# Reshaping a nanobody against YoeB

The nanobody covers a patch of the bacterial endoribonuclease YoeB made of one face of an N-terminal helix and the adjoining strands and loops. Isoleucines and other nonpolar side chains are plentiful there, interspersed with charged and polar ones.

Target sequence: MGKIRQKIYRKIVELIKDIDRSPFLGLGKPEPLKYELSGFWSRRINDEHRLVYQVTDTEIVIIACKYHYAE

Starting nanobody: QVQLAETGGGLVQPGGARTLSCAASESISRLLAVGWYRQAPGKPRELVAEILLISAIFYGDSLKGRFTISRDNAANTVNLQMNNLAPEDTALYYCNAVRIVGLELVEYWGQGTQVTVSS

Computed backbone of the complex, before any changes:
Amino acid sequence: MGKIRQKIYRKIVELIKDIDRSPFLGLGKPEPLKYELSGFWSRRINDEHRLVYQVTDTEIVIIACKYHYAE
Amino acid sequence: QVQLAETGGGLVQPGGARTLSCAASESISRLLAVGWYRQAPGKPRELVAEILLISAIFYGDSLKGRFTISRDNAANTVNLQMNNLAPEDTALYYCNAVRIVGLELVEYWGQGTQVTVSS
């Protein structure tokens, strides 16, 4: 349990830094989202979780998402 | 700066139940994680339960099943339901939050609420 938690936190930090460098290309298989989530992107954290984000001129906005279930 | 306020502590009999509530000064939807830690005298602080914005939930060893963490978005609180309490659960319980600031994770702590299980 502690190992899985640590891996998730490390991956989130890694993804945030990569999004800052290159918002739409890079780690975690970035893909644009469609329909209601148009303008948002996702990157894979692991098989079960994705980081859903939107890039504005001034910040990266991260939202809670159970995207895997709602496909 | 995020401020966290714990409520719900107090004295409880063995086998009893109690709900702790953590109120945050900003929306919990802006916090990467909110959770509960505890510290008994002479022991290190340990994770009790944590719920992440990405819906991952983590519990301390052997606490899953007795303890349940949940969000209440309407009240803007994160709650810890504790069941079947034992004297070894006696501790100061702290709310903790993690926020992304720039490219770093920043932690915030409440002052803690004492839970005492009578022996």
């Amino acid at each position: 349990m502690g190992k899985i938690r640590q891996k998730i936190y490390r991956k989130i930090v890694e993804l945030i830094k990569d999004i800052d460098r290159s918002p739409f290309l890079g780690l975690g298989k970035p893909e644009p989202l469609k329909y209601e989530l148009s303008g948002f992107w996702s990157r894979r954290i692991n098989d079960e979780h994705r980081l859903v984000y939107q890039v504005t001129d001034t910040e990266i906005v991260i939202i809670a998402c159970k995207y895997h279930y709602a496909e | 700066q995020v401020q966290l306020a714990e409520t719900g502590g107090g004295l409880v009999q063995p086998g009893g139940a109690r709900t702790l509530s953590c109120a945050a000064s900003e929306s919990i939807s802006r916090l990467l994680a909110v959770g509960w830690y505890r510290q008994a005298p002479g022991k290190p602080r340990e994770l009790v339960a944590e719920i992440l914005l990405i819906s991952a939930i983590f519990y301390g060893d052997s606490l899953k099943g007795r303890f349940t963490i949940s969000r209440d978005n309407a009240a803007n609180t994160v709650n810890l339901q504790m069941n079947n309490l034992a004297p070894e659960d006696t501790a100061l319980y702290y709310c903790n939050a993690v926020r992304i600031v720039g490219l770093e994770l920043v932690e915030y702590w409440g002052q803690g609420t004492q839970v005492t299980v009578s022996s």

Residues are numbered sequentially along each chain, not by an antibody scheme. Structures and effects alike are computed, not measured: each outcome reflects how a structure prediction model rates the interface. Each step modifies the running best, initially the starting nanobody.

## Step 1: E50R

With E50R in CDR2, computed binding goes down sharply. The glutamate forms a salt bridge with target R5 and both hydrogen-bonds to and rests against target Y9, whereas the arginine variant cannot be placed reliably. Setting a positive charge opposite R5 probably turns attraction into repulsion.

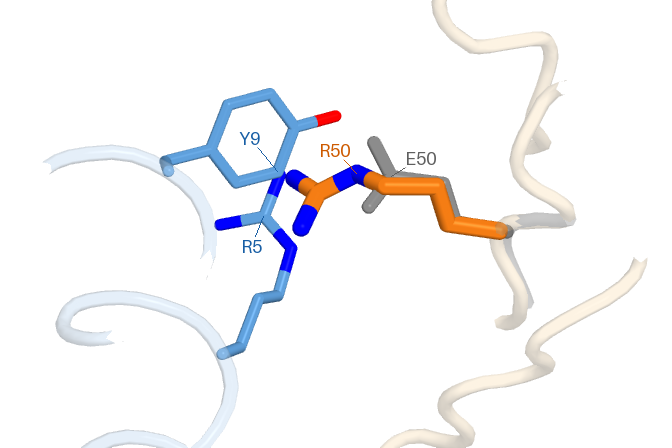
E50R laid onto the earlier pose near target R5 and Y9, with the old side chain gray, the new one orange and target residues blue. In every panel, a dashed line is a polar contact in that particular model; the text goes by what most predictions agree on, which may be fewer bonds.

## Step 2: L32V+I100Y

The L32V+I100Y variant is predicted to bind far worse. In the running best, L32 in CDR1 meets target I12 and I100 in CDR3 meets target I16, one helical turn apart. After the change, no dependable binding mode emerges. Valine may be too short or tyrosine too bulky, but the pair cannot show which matters.

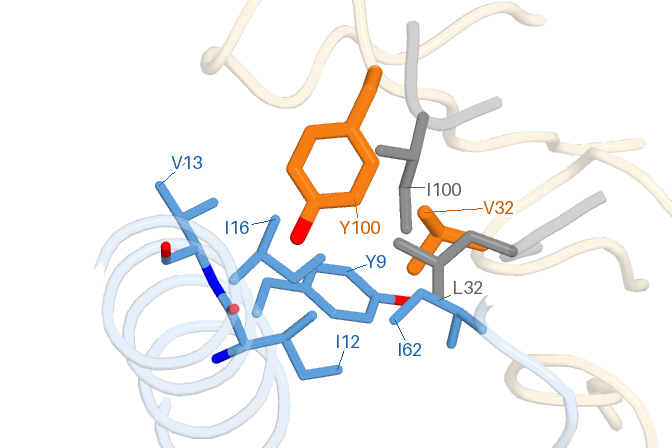
L32V+I100Y with target Y9, I12, V13, I16 and I62.

## Step 3: L105T

L105T in CDR3 brings a large predicted loss. Leucine lies against target Y9 and V13, and with threonine the nanobody's placement becomes uncertain. A shorter side chain bearing a hydroxyl likely covers this nonpolar stretch of helix poorly.

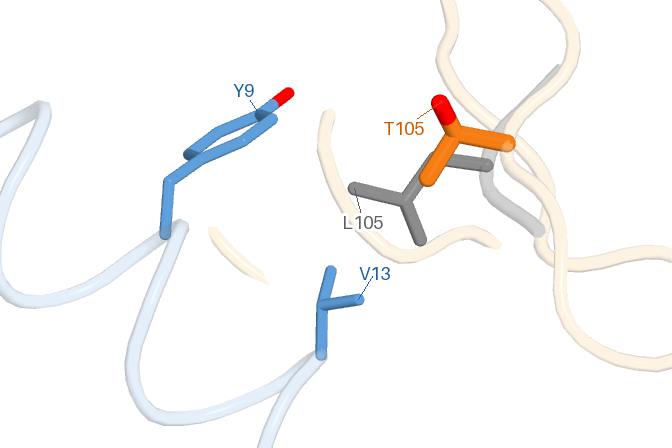
L105T beside target Y9 and V13.

## Step 4: F58Y

F58Y in CDR2 leaves computed binding about level. Phenylalanine touches target M1, R5 and I8, while tyrosine keeps only R5. Retaining an aromatic ring against that arginine may be enough. With no advantage to the change, F58 stays.

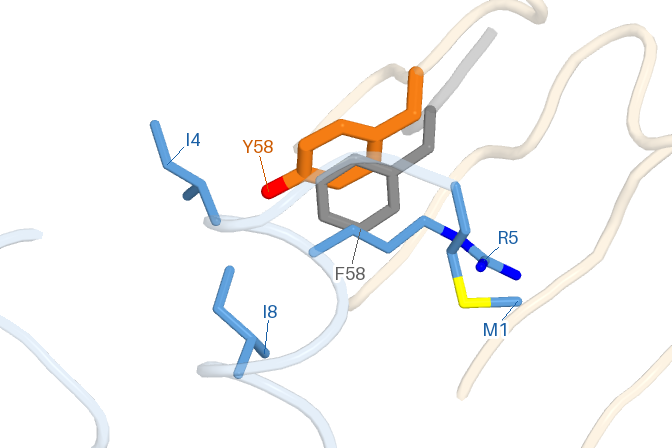
F58Y among target M1, I4, R5 and I8.

## Step 5: L32A

The nanobody carrying L32A is expected to be a much weaker binder. Alanine removes most of the CDR1 side chain that reaches target I12, and the complex has no trustworthy arrangement. This single substitution shows that position 32 matters by itself, probably because it fills nonpolar space against the helix.

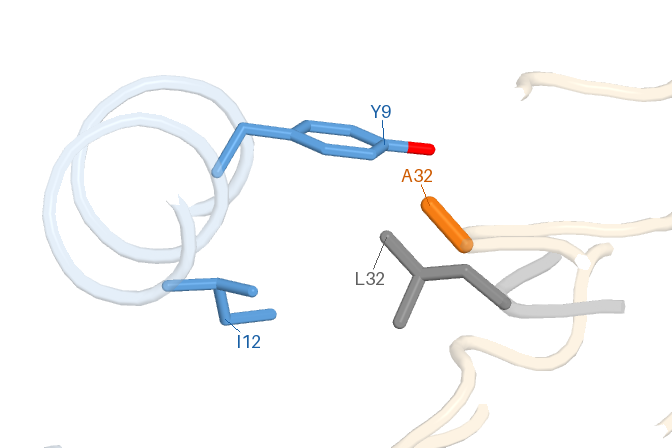
L32A near target Y9 and I12.

## Step 6: L53W

L53W in CDR2 underperforms in silico. Leucine sits against target I63 and A64, but the tryptophan variant's position is too uncertain to assign contacts. Its broad, rigid ring may be hard to accommodate here.

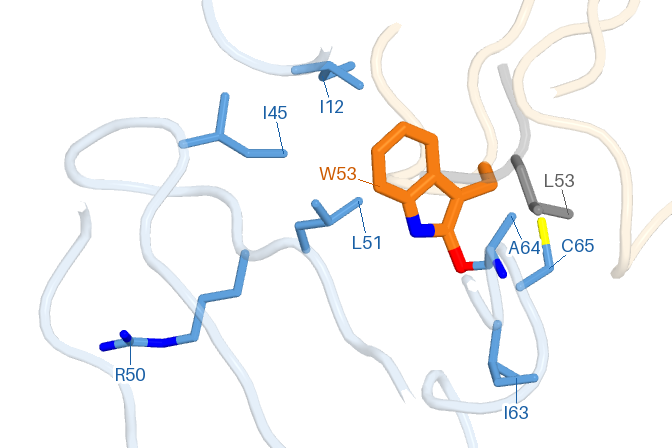
L53W with target residues including I45, L51, I63 and A64.

## Step 7: I54V

I54V in CDR2 yields a predicted gain and becomes the running best. Isoleucine contacts target I45 and H49, yet valine, one carbon smaller, has no lasting partner, so its own contacts do not explain the result.

The neighboring binder residue offers a clue. L53 now lies against target I8, I12, I45 and H49, with a backbone hydrogen bond to H49. Trimming position 54 may let the loop settle differently.

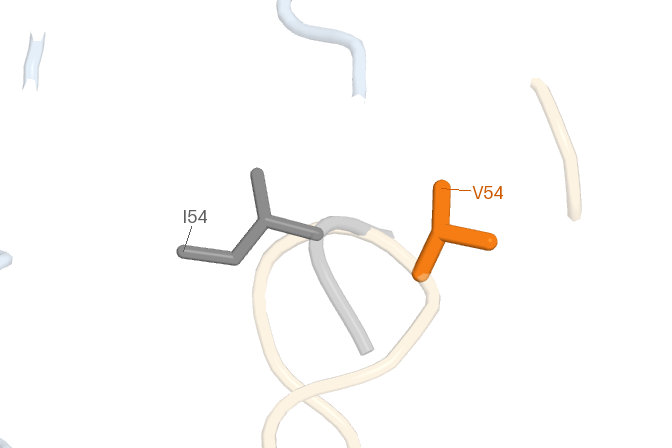
I54V with the old binder laid onto the new pose and no target residue near enough to draw.

## Step 8: E50Y

Computed binding falls steeply with E50Y. Tyrosine can form hydrogen bonds but cannot replace the salt bridge to target R5, and the variant finds no convincing position. Since both a positive and a neutral replacement fare badly, this site appears to need glutamate's negative charge, its smaller size, or both.

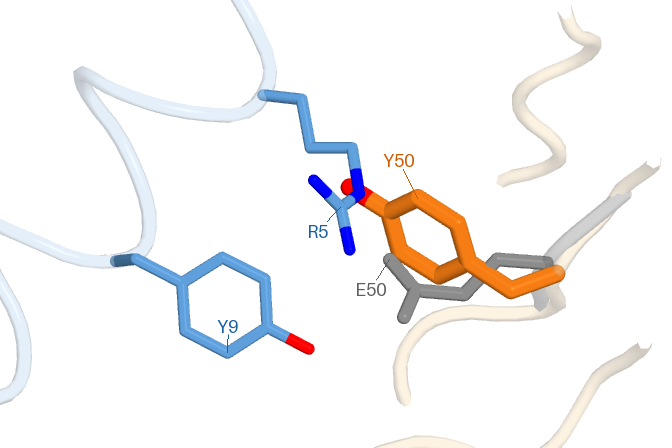
E50Y laid onto the earlier pose, beside target R5 and Y9.

## Step 9: L53F+L103Y

Combining CDR2 and CDR3 substitutions, L53F+L103Y is predicted to bind worse. Phenylalanine gives up the contacts of L53, including the backbone hydrogen bond to target H49, and lies on target I62, A64 and C65 instead. Where L103 rests on target I16 and D20, tyrosine touches I16 and K17 and hydrogen-bonds to D20.

The nanobody also shifts, rearranging other contacts along the helix. Neither substitution can be blamed separately, and both are dropped.

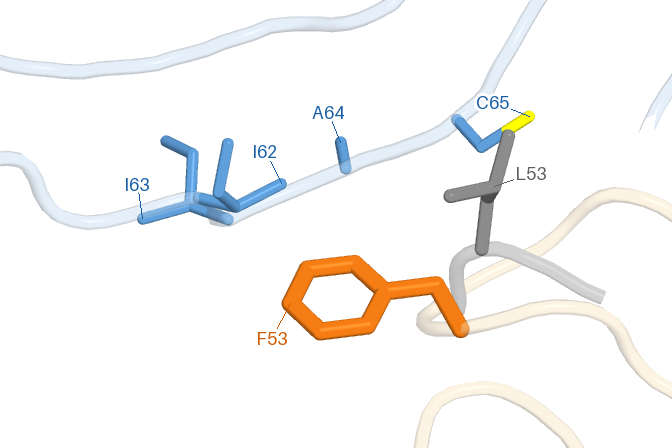
L53F near target I62, I63, A64 and C65, with the old binder laid onto the new pose.

## Step 10: L53Y

L53Y produces a large predicted loss. Tyrosine contacts target I45, R50, L51, I63 and A64 and hydrogen-bonds to the target backbone at R50, V52 and I63. However, the nanobody moves, and leucine's contacts with target I8, I12 and H49 disappear, as does that of binder L47 with target R5. New interactions may not repay the disturbance needed to make them.

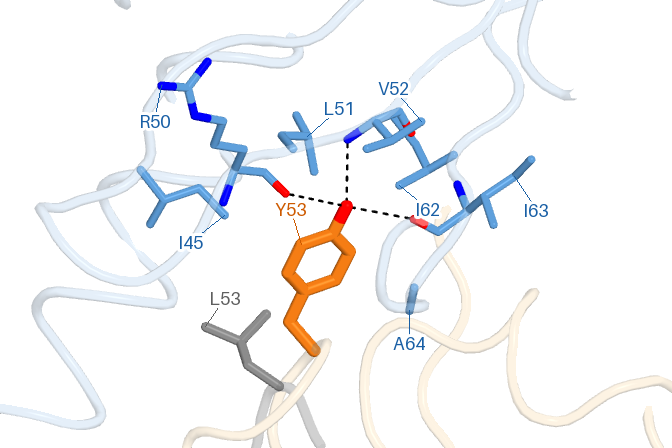
L53Y with target residues including I45, R50, V52 and I63.

## Step 11: A33V

A33V in CDR1 underperforms by a wide margin in silico. Alanine only grazes target Y9, and the valine variant has no well-defined placement. A light contact need not mean spare room: the branched side chain may crowd Y9 or the nanobody's own neighboring residues.

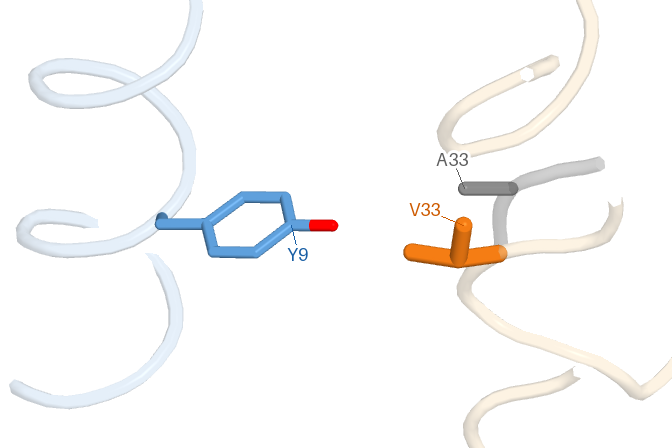
A33V next to target Y9.

## Step 12: L32D

With L32D, the nanobody is predicted to bind far worse. Leucine's contact with target I12 gives way to an unresolved binding mode. Burying a carboxylate against nonpolar surface is generally costly, and together with the alanine result this suggests that position 32 needs hydrophobic bulk.

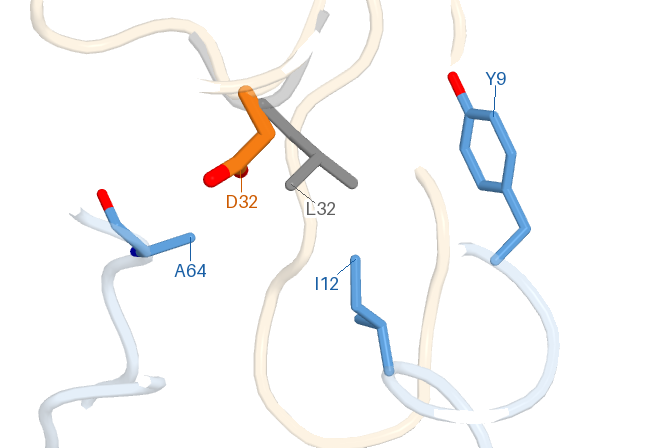
L32D laid onto the earlier pose, with target Y9, I12 and A64.

## Step 13: S55P+L103I

S55P+L103I leaves computed binding essentially unchanged. In CDR2, serine's hydrogen bond to target H49 is replaced by one from the proline backbone. In CDR3, isoleucine keeps target D20 but exchanges I16 for K17.

As the nanobody repositions, its S29 gains a backbone hydrogen bond with target A64 and its R30 a salt bridge with target E59, while its L52 and L53 leave target I8. These changes plausibly cancel, and the pair is not kept.

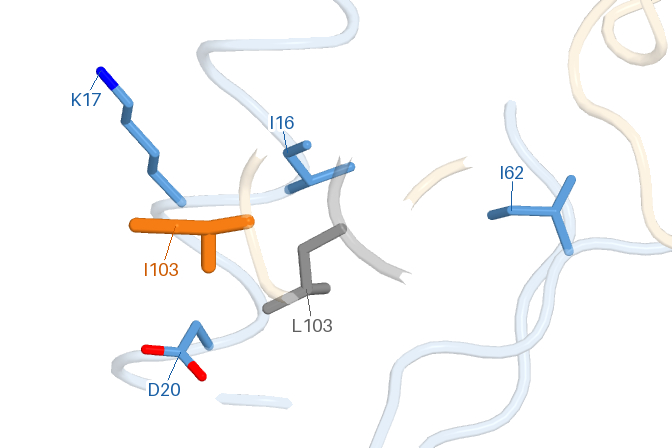
L103I among target I16, K17, D20 and I62.

## Step 14: L53F+S55G

The L53F+S55G variant is expected to be a weaker binder. Phenylalanine again departs from leucine's site, now meeting target L51, I62, I63 and A64. Glycine loses serine's hydrogen bond and merely brushes target H49, although binder V54 picks up a contact there. The two effects cannot be separated, but every variant with an aromatic residue at 53 has underperformed.

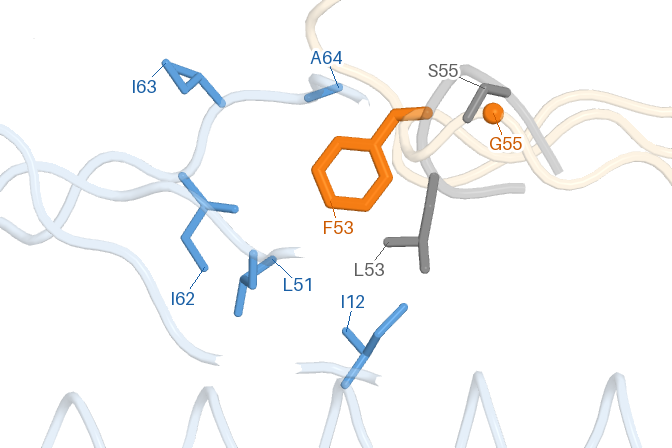
L53F+S55G near target I12, L51, I62, I63 and A64, with the old binder laid onto the new pose.

## Step 15: A56I+L103Y

Computed binding goes up with A56I+L103Y, and both join I54V in the running best. In CDR2, isoleucine reaches target H49, where alanine has no consistent contact. Y103 retains leucine's contacts with target I16 and D20, adds K17, and hydrogen-bonds to D20. The nanobody also shifts, with its L52 moving from target I8 to I12.

Both larger side chains plausibly cover more surface, but neither earns the credit alone. L103Y also appears in the losing pair of step 9, a reminder that a pair's outcome need not hold for each member.

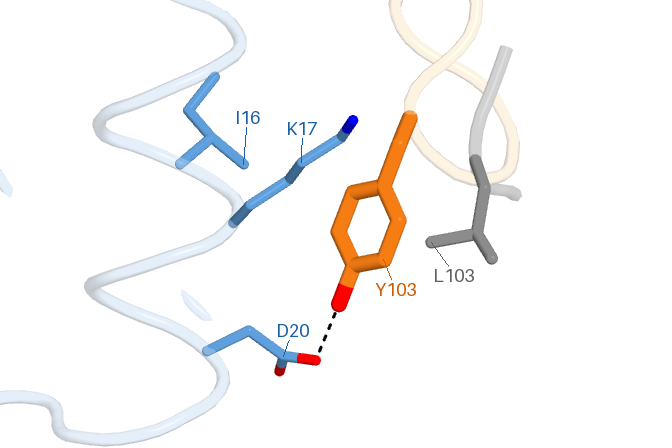
L103Y beside target I16, K17 and D20, with the old binder laid onto the new pose.

## Step 16: V54Y

V54Y outperforms the running best in silico and is carried forward. By now valine touches target A64, and tyrosine extends that contact across C65 and K66. CDR1 engages nearby: binder S29 forms a backbone hydrogen bond with target A64, R30 meets target V61, and L32 trades target Y9 for I62. Binder L53 lets go of target I12 and L51.

The ring may help seat the nanobody along this target strand and loop. Shrinking position 54 helps in step 7 and enlarging it helps here, perhaps because it now faces a different surface.

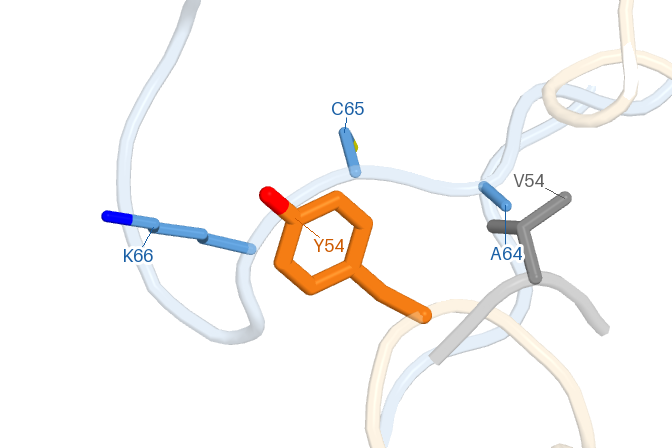
V54Y with target A64, C65 and K66.

## Step 17: F58K+V101A

A large predicted loss follows F58K+V101A. Beforehand, F58 lies against target M1 and R5, while V101 in CDR3 has no persistent target partner. Afterward, the complex cannot be modelled with confidence. Replacing a ring with a positive charge beside R5 is a plausible cause, though V101 could matter for loop shape.

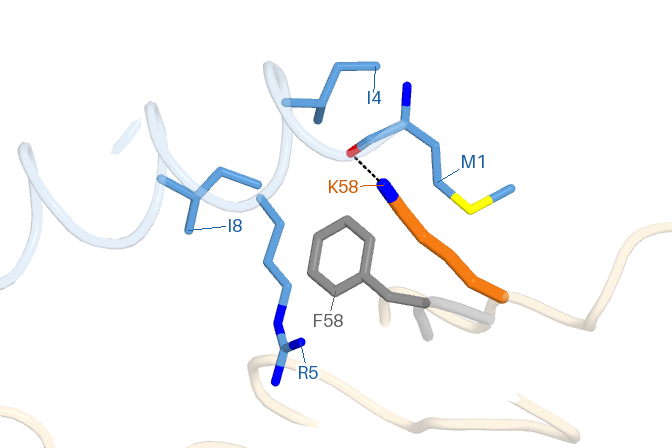
F58K among target M1, I4, R5 and I8.

## Step 18: G102H

G102H in CDR3 is predicted to bind worse. Glycine makes a backbone-to-backbone hydrogen bond with target I60, whereas histidine holds no stable contact. The CDR1 contacts with target V61, I62 and A64 also vanish, although some older contacts return. Glycine's small size and flexibility probably let the two backbones approach.

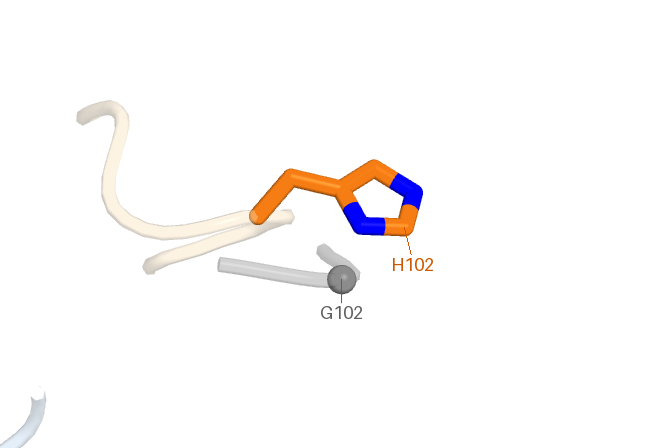
G102H with the old binder laid onto the new pose and no target residue close enough to show.

## The resulting design

The overall best is the design from step 16, which differs from the start by I54Y+A56I+L103Y. It is predicted to bind far better than the starting nanobody, and its interface is modelled with confidence.

Final sequence: QVQLAETGGGLVQPGGARTLSCAASESISRLLAVGWYRQAPGKPRELVAEILLYSIIFYGDSLKGRFTISRDNAANTVNLQMNNLAPEDTALYYCNAVRIVGYELVEYWGQGTQVTVSS

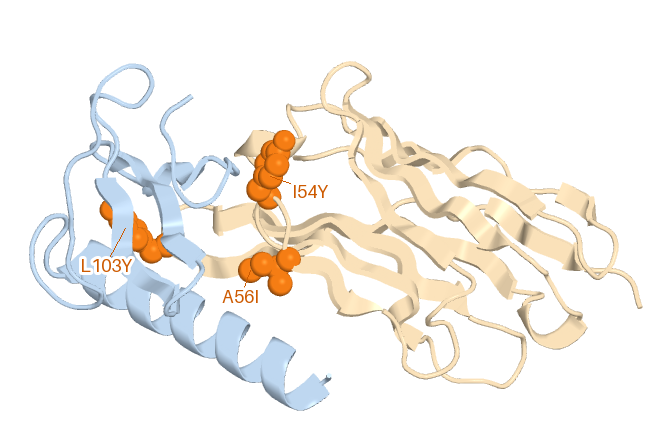
The whole final complex, with the target pale blue, the binder pale orange and the side chains of I54Y+A56I+L103Y as orange spheres.

## What YoeB wants from a binder

The predictions favor a polar anchor beside a hydrophobic strip. Binder E50 pairs with target R5 and hydrogen-bonds to target Y9, while framework Y37 also bonds to R5 and an aromatic residue at 58, phenylalanine or tyrosine, rests against it. Binder L32, L52, I100 and L105 cover the helix from target I8 to I16, with single substitutions directly supporting leucine at 32 and 105.

Around that core, they favor tyrosine at 54 against target A64 to K66, and isoleucine at 56 together with tyrosine at 103. In the final model, I56 meets target H49, and Y103 lies among target I16, I19, D20, E59 and I60 without its earlier hydrogen bond. Glycine at 102 and the backbone of S29 supply hydrogen bonds to the target backbone.

The predictions argue against replacing E50, putting short or polar residues at 32 or 105, enlarging A33 or G102, and placing an aromatic ring at 53. Less certainly, they also disfavor a positive charge at 58, next to target R5.